User: The target is a phosphotransferase system EIIB component type 2/3 domain-containing protein from the Terrabacteria group: MRTYRILSACGTGIATSTVASETCKRLLAERGIPSVDISECKALEVVGRAEIFNPDVIIHTAEIPVNELKGYQTYRTLEFITGFGAEEKADEISEYLKSLE

The starting design is a 92-residue minibinder: MLKKIVEMSKKDKNLKKRNKKKKLLRKYAEDLLKASEGKPSKSRLKRAYDIADEFVDILADFVHEMIEKGEEKYLDKLADSAERNFKKMILN

Predicted structure:
Amino acid sequence: MRTYRILSACGTGIATSTVASETCKRLLAERGIPSVDISECKALEVVGRAEIFNPDVIIHTAEIPVNELKGYQTYRTLEFITGFGAEEKADEISEYLKSLE
Amino acid sequence: MLKKIVEMSKKDKNLKKRNKKKKLLRKYAEDLLKASEGKPSKSRLKRAYDIADEFVDILADFVHEMIEKGEEKYLDKLADSAERNFKKMILN
């Protein structure tokens, strides 16, 4: 199973962005995706960053310009911050990533 | 405290009440730090305030969306989960 690329876009909440990324990584590993490469960026940078990083998915806790990201699967992942619904969100993301094989 | 923030979010959609929630949660975060490690540094406190403000905004969205879905009966579980995660983030 290959390493999947995840682009994580945040607003100004720097302290919570790292927690969301670490939660995502842990929960995906529990679901049979042990190797992910997470790149973090600000929401304002996400379109340009996606072109460079070529992510398999984009996760975000801030608003992003979905119309400019139509080639990418995106998930709003506030659940990775609150903890409520985090496992269900990770199920969705893991199912999508596995479908790419 | 997060239960109080959730309850306030059920009733209010305006900016004035959001600022009140942020003030309350910032104070709670400061009290958590003081109880655990004494008077926080300026940078430690700024980090805690940023986390508090973001949790208020996130909970406002969560509460609104859950009520629209008819999931109001699970708001206590949201509050419990948010409380645990908030404390971990503040004290980390």
């Amino acid at each position: 199973m290959r390493t999947y690329r995840i682009l994580s876009a945040c607003g100004t909440g720097i302290a919570t962005s790292t927690v969301a990324s670490e939660t995502c990584k842990r929960l995906l590993a529990e679901r049979g995706i042990p190797s992910v490469d997470i790149s973090e960026c600000k929401a304002l940078e996400v379109v340009g960053r996606a072109e460079i990083f070529n992510p398999d998915v984009i996760i975000h806790t801030a608003e992003i310009p979905v119309n400019e990201l139509k080639g990418y699967q995106t998930y709003r992942t506030l659940e990775f911050i609150t903890g409520f619904g985090a496992e269900e969100k990770a199920d969705e993301i893991s199912e999508y990533l596995k479908s790419l094989e | 405290m997060l239960k109080k923030i959730v309850e306030m979010s059920k009733k209010d959609k305006n900016l004035k009440k959001r600022n009140k929630k942020k003030k309350l949660l910032r104070k709670y975060a400061e009290d958590l730090l003081k109880a655990s490690e004494g008077k926080p540094s300026k940078s430690r406190l700024k980090r805690a305030y940023d986390i508090a403000d973001e949790f208020v905004d996130i909970l406002a969205d969560f509460v609104h969306e859950m009520i629209e879905k008819g999931e109001e009966k699970y708001l206590d579980k949201l509050a419990d989960s948010a409380e645990r995660n908030f404390k971990k983030m503040i004290l980390n």

Where does it sit on the target?

Advisor: Its third and fourth helices cover a site that includes target A15, T16, V19 and the stretch from R76 to F84. On helix 3, binder E54 hydrogen-bonds to target T16, I58 and F62 rest against target L78, and E65 forms a salt bridge with target R76. Helix 4 runs past target F84, T82, I81 and V19. All structures and effects on binding here are computed predictions, not measurements.

User: What does N to L at position 85 do in the first round?

Advisor: Predicted binding is greatly reduced. Binder N85, on helix 4, hydrogen-bonds to the backbone of target I81 and T82. Leucine's side chain cannot do that, but the variant has no reliable placement on the target, so the cause is uncertain. The starting design remains the template, meaning the best design so far.

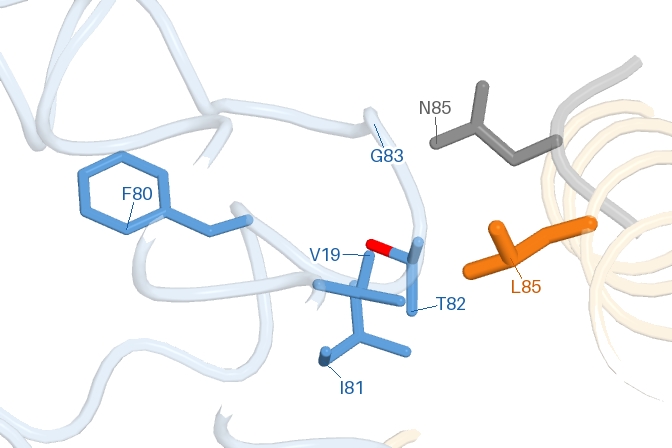
N to L at position 85, with the old side chain gray, the new one orange and target residues, including I81 and T82, blue. In every panel, a dashed line is a polar contact in that particular model; the text goes by what most predictions agree on, which may be fewer bonds.

User: How about N to Q at position 85, with K to R at position 87?

Advisor: Predicted binding is improved, and both swaps enter the template. The longer Q85 keeps the bond to the target I81 backbone, gives up the one to T82, and lies against T82 and G83. Binder M89 also gains contact with target T16. Position 87 makes no lasting target contact with either side chain, so glutamine seems the likelier contributor, though this round does not isolate it.

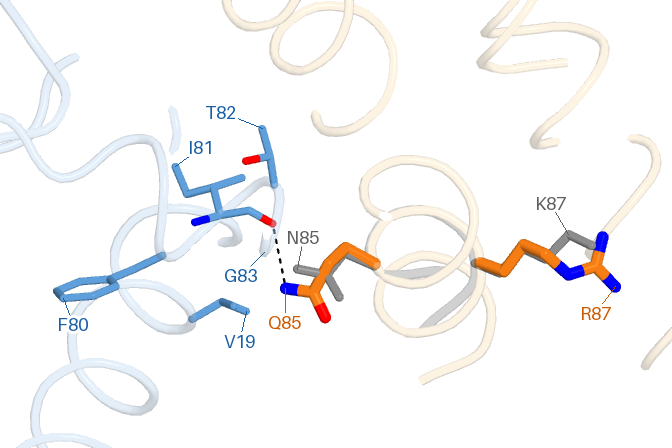
N to Q at position 85 and K to R at position 87, with target I81, T82 and G83.

User: And K to W at position 77?

Advisor: This swap reduces predicted binding, so the template stays. Both side chains lean on target F84 from helix 4, while binder M89 loses its contact with target T16. Placing one aromatic ring beside another brings no evident benefit here, and the local contacts do not explain the decline.

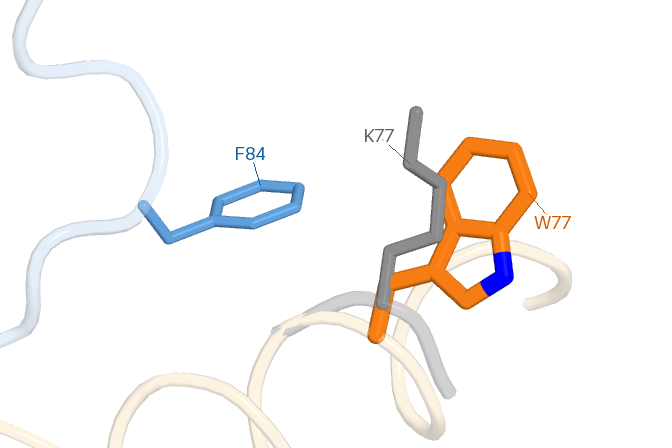
K to W at position 77, with target F84.

User: What follows from E to T at position 54 and M to W at position 89?

Advisor: Predicted binding is sharply reduced, and neither is kept. Binder T54 still touches target T16 but lacks glutamate's hydrogen bond to it. On helix 4, W89 retains methionine's contact with target V19 and loses T16. Both swaps thus loosen the hold on one target residue, which may outweigh a new contact between binder D50 and target G13.

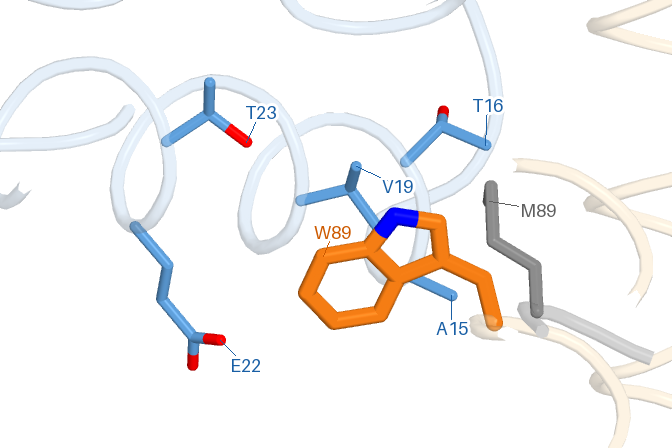
M to W at position 89, with target A15, T16 and V19.

User: What about I to G at position 58 with F to R at position 62?

Advisor: The pair greatly reduces predicted binding and is dropped. Binder I58 sits against the hydrophobic target residues L78 and I81, which glycine only grazes. R62 gains a salt bridge to target E79 but loses phenylalanine's contact with target F84. The binder also shifts, parting its I51 from target A15 and its E65 from target R76, and leaving E65 near the similarly charged target E79. Lost packing and glycine's tendency to destabilize helices are plausible causes, but the two swaps cannot be separated.

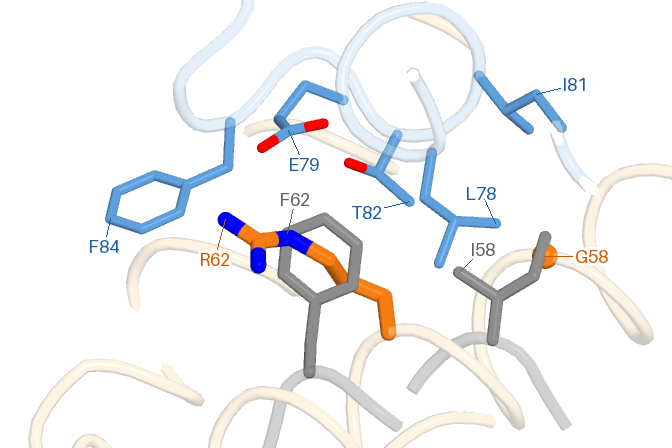
I to G at position 58 and F to R at position 62, with target L78, E79 and I81.

User: Next, K to F at position 77 and A to T at position 82?

Advisor: Predicted binding is much reduced, leaving the template as it is. Binder F77 meets target F84 as lysine does, and binder position 82 only brushes target T82 with either side chain. Binder F62 loses contact with target F84. These small differences do not account for so large a drop.

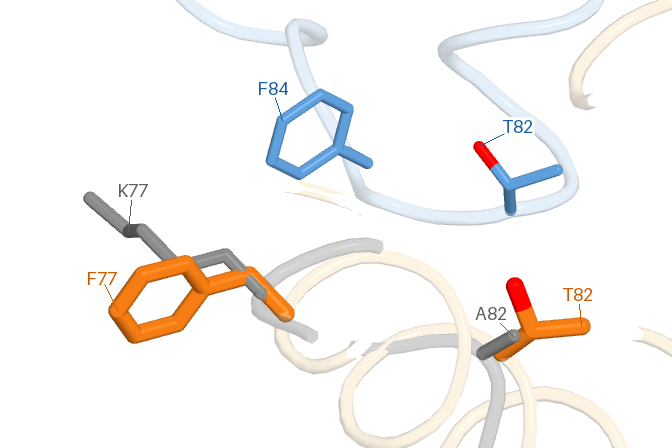
K to F at position 77 and A to T at position 82, with target T82 and F84.

User: How does I to M at position 58 fare alongside K to L at position 77?

Advisor: There is a large reduction in predicted binding, and both are discarded. Binder M58 keeps target L78 and I81 and adds T82, L77 stays against target F84, and the binder's own L78 now reaches target T82. The contacts offer no clear explanation, and touching more of the target need not mean fitting it better.

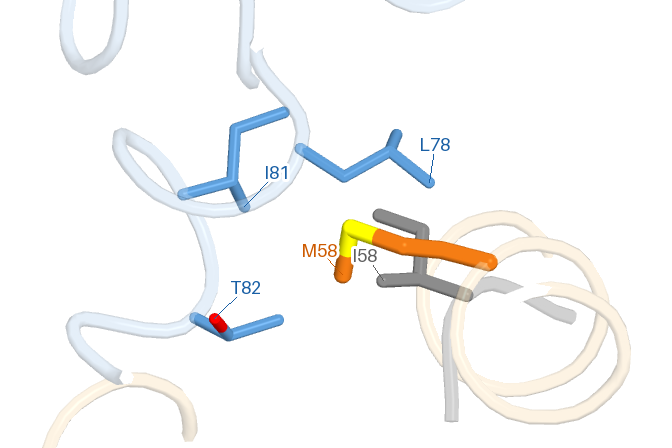
I to M at position 58, with target L78, I81 and T82.

User: What happens with Q to T at position 85?

Advisor: Predicted binding is strongly reduced, so the template keeps Q85. Threonine hydrogen-bonds to the backbone of target T82 instead of I81 and loses glutamine's packing against target T82 and G83. Its short, branched side chain may cover this surface poorly, even with a hydrogen bond in place.

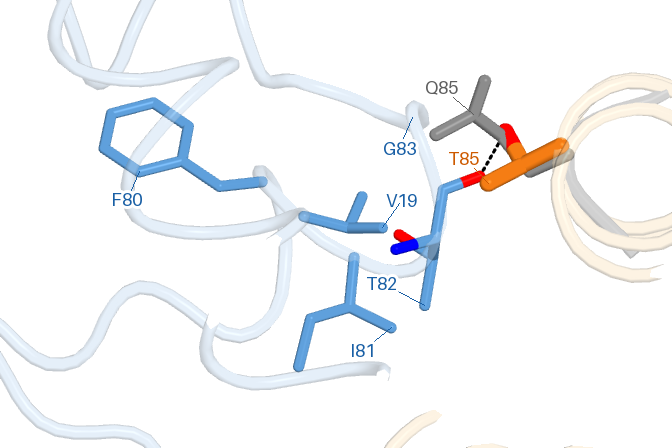
Q to T at position 85, with target I81, T82 and G83.

User: And A to Y at position 82?

Advisor: It greatly reduces predicted binding and is not carried forward. Binder A82 lies just within reach of target T82, while the tyrosine variant yields no trustworthy bound arrangement. There may be too little room for a large side chain where helix 4 passes the target.

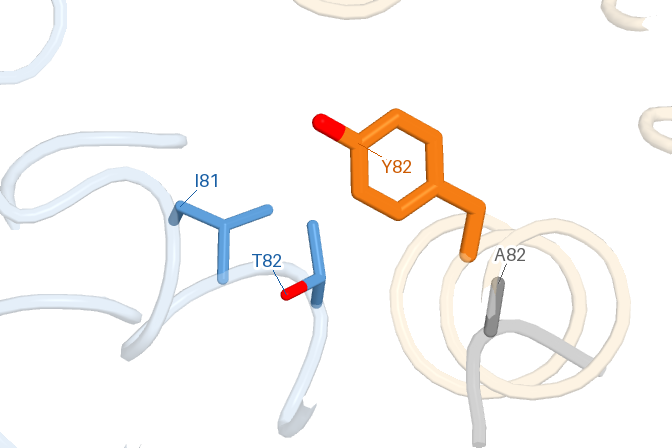
A to Y at position 82, with target I81 and T82.

User: What does M to W at position 89 do by itself?

Advisor: Predicted binding is reduced, and M89 stays. Tryptophan again keeps target V19 and loses T16, suggesting that flexible methionine spans the two better. New contacts from binder E54, D61 and L78, to target G13, R76 and T82 respectively, do not compensate. The drop is larger when E to T at position 54 accompanies this swap on the same template, which implies that the threonine adds a cost.

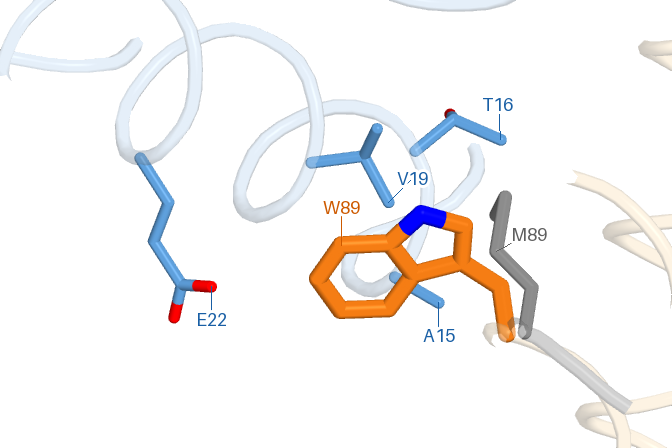
M to W at position 89, with target T16, V19 and E22.

User: What comes of E to D at position 54 with Q to F at position 85?

Advisor: Together they improve predicted binding and become the new template. The shorter D54 keeps the hydrogen bond and packing with target T16, and adds contact with T12 and a bond to the G13 backbone in the neighboring target loop. Carboxylates often suit the backbone amides of such loops. Binder F85 gives up the bond to target I81 but still covers T82 and G83. The new contacts point toward aspartate, although this round cannot divide the credit.

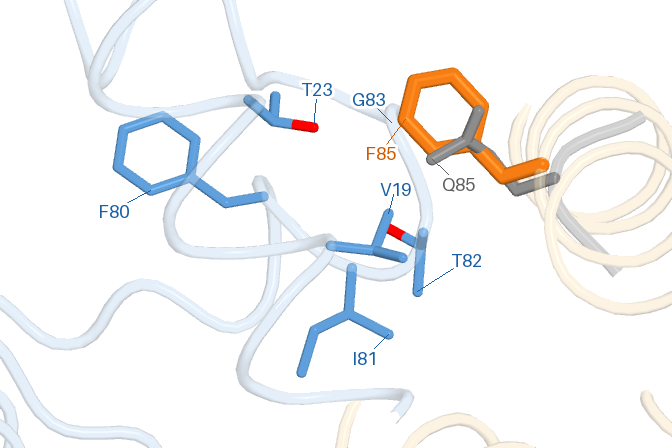
Q to F at position 85, with target I81, T82 and G83.

User: How about A to Q at position 82?

Advisor: Predicted binding is sharply reduced, so alanine remains. In place of its light touch on target T82, there is no dependable model of the complex. Glutamine is slimmer and more flexible than tyrosine, which strengthens the inference that this binder position needs to be small.

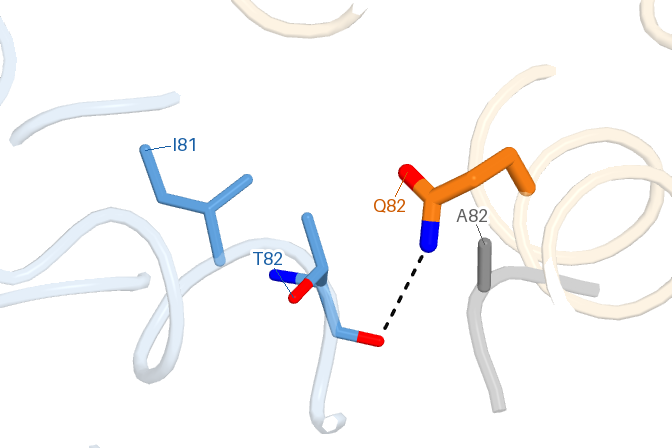
A to Q at position 82, with target I81 and T82.

User: And F to N at position 62 with M to W at position 66?

Advisor: This round greatly reduces predicted binding, and the template stands. Binder F62 spans target L78, E79, T82 and F84, and M66, one helical turn along, also meets target F84. The variant cannot be positioned with confidence, so its contacts are unknown and neither swap can be singled out.

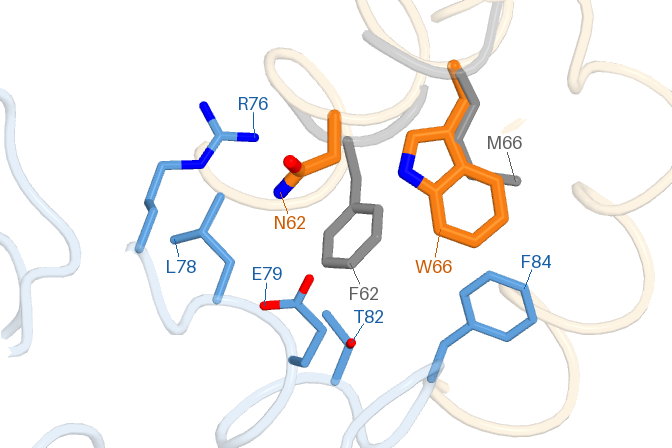
F to N at position 62 and M to W at position 66, laid onto the earlier design's pose, with target L78, E79, T82 and F84.

User: What about F to Q at position 62?

Advisor: Predicted binding is improved, and Q62 joins the template. Glutamine stays against target L78 and T82, loses the ring's packing with E79 and F84, and hydrogen-bonds to T82 and the F84 backbone. It appears to satisfy polar groups that phenylalanine can only cover. Binder I58 also gains target T61, and binder D61 gains target L78, although binder E65 comes near the negative charge of target E79.

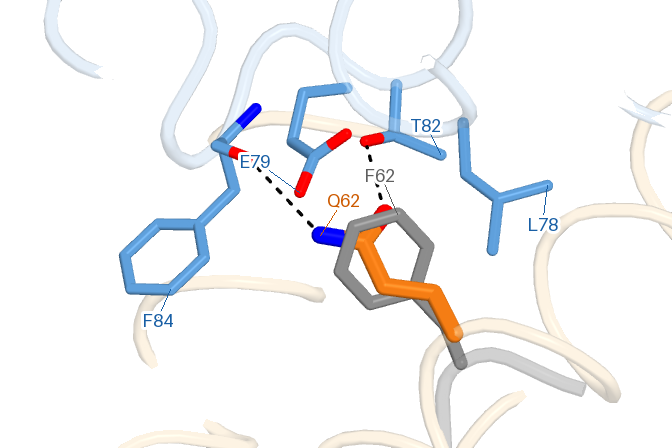
F to Q at position 62, with target L78, E79, T82 and F84.

User: What does F to N at position 85 do?

Advisor: Predicted binding is essentially unchanged, and the template keeps F85. Asparagine loses contact with target G83 but restores the hydrogen bonds to the target I81 and T82 backbone. Ring packing and amide bonding seem to be comparable ways of engaging this patch.

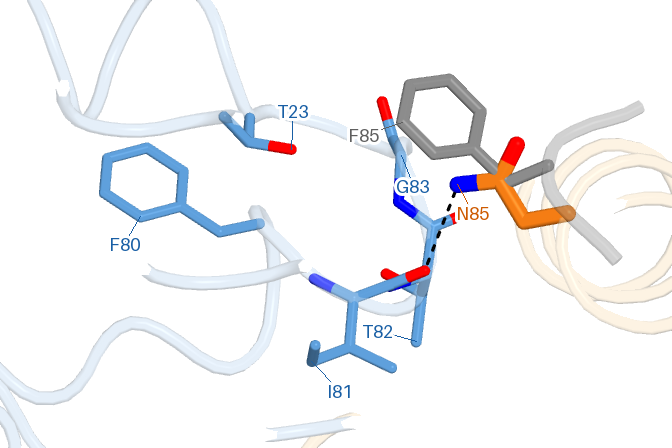
F to N at position 85, with target I81, T82 and G83.

User: How do D to E at position 54 and D to E at position 61 fare?

Advisor: They reduce predicted binding, so both aspartates stay. Binder E54 holds target T16 but loses T12 and the G13 backbone bond. Binder E61 loses aspartate's salt bridge to target R76 and only skims target L78. Elsewhere, binder I58 leaves target T61 and F55 gains target T82. The charges are the same, so side-chain length probably matters at one or both positions.

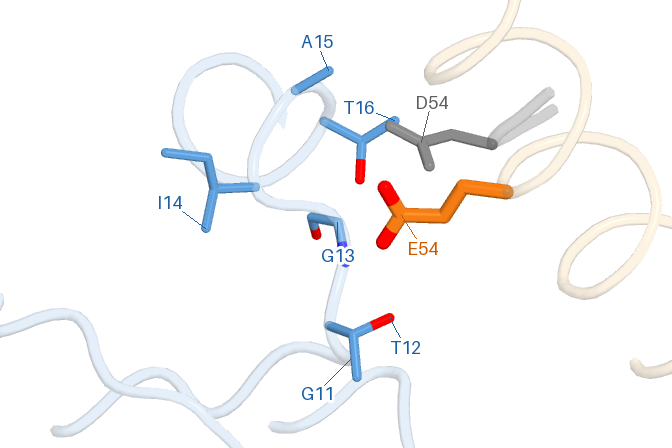
D to E at position 54, with target T12, G13 and T16.

User: And Q to F at position 62 with L to A at position 78?

Advisor: Predicted binding is greatly reduced, and neither swap is kept. Binder F62 touches target L78, T82 and F84 without glutamine's hydrogen bonds, while binder A78 keeps target F84 but no longer reaches T82. Binder S81 loses its bond and packing with target F84, and D61 leaves target L78. Phenylalanine is already the less favored residue at 62, so alanine's share is uncertain.

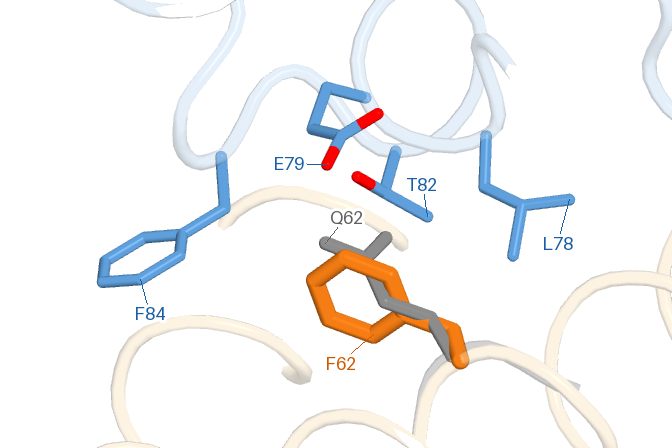
Q to F at position 62, with target L78, T82 and F84.

User: Which design is best overall?

Advisor: It is the template that emerges from F to Q at position 62: MLKKIVEMSKKDKNLKKRNKKKKLLRKYAEDLLKASEGKPSKSRLKRAYDIADDFVDILADQVHEMIEKGEEKYLDKLADSAERFFRKMILN

It also carries E to D at position 54, N to F at position 85 and K to R at position 87. Its predicted binding is greatly improved over the start, and its interface is modelled with confidence.

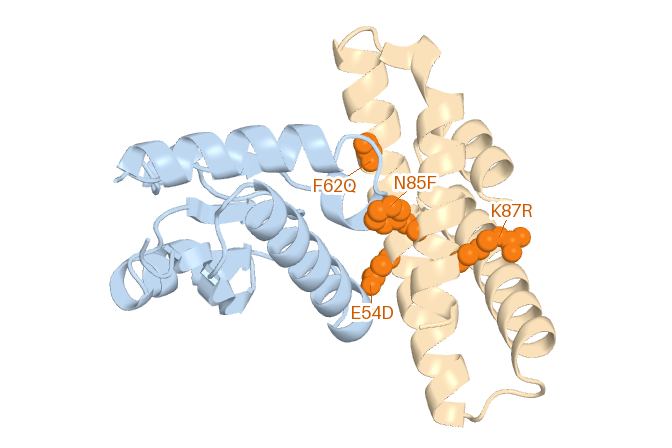
The whole final complex, with the target pale blue, the binder pale orange and the side chains that differ from the start as orange spheres.

User: What does this target want from a binder?

Advisor: On helix 3, the predictions favor well-placed polar groups around a hydrophobic center. Binder I58 sits against target L78 and I81, flanked by short acids: D54 for target G13 and T16, and D61 for target R76. Those preferences rest on paired swaps. The clearest single gain is glutamine at 62, which both packs and hydrogen-bonds around target T82.

On helix 4, they favor a small alanine at 82, flexible methionine at 89 for target T16 and V19, and either phenylalanine or asparagine at 85. Binder K77, L78 and S81 line target F84 and seem worth keeping.

The predictions disfavor bulk at binder position 82, tryptophan at 77 or 89, and leucine or threonine at 85. Other hydrophobic residues at 77, and replacements for I58, also fare poorly, though only in paired swaps.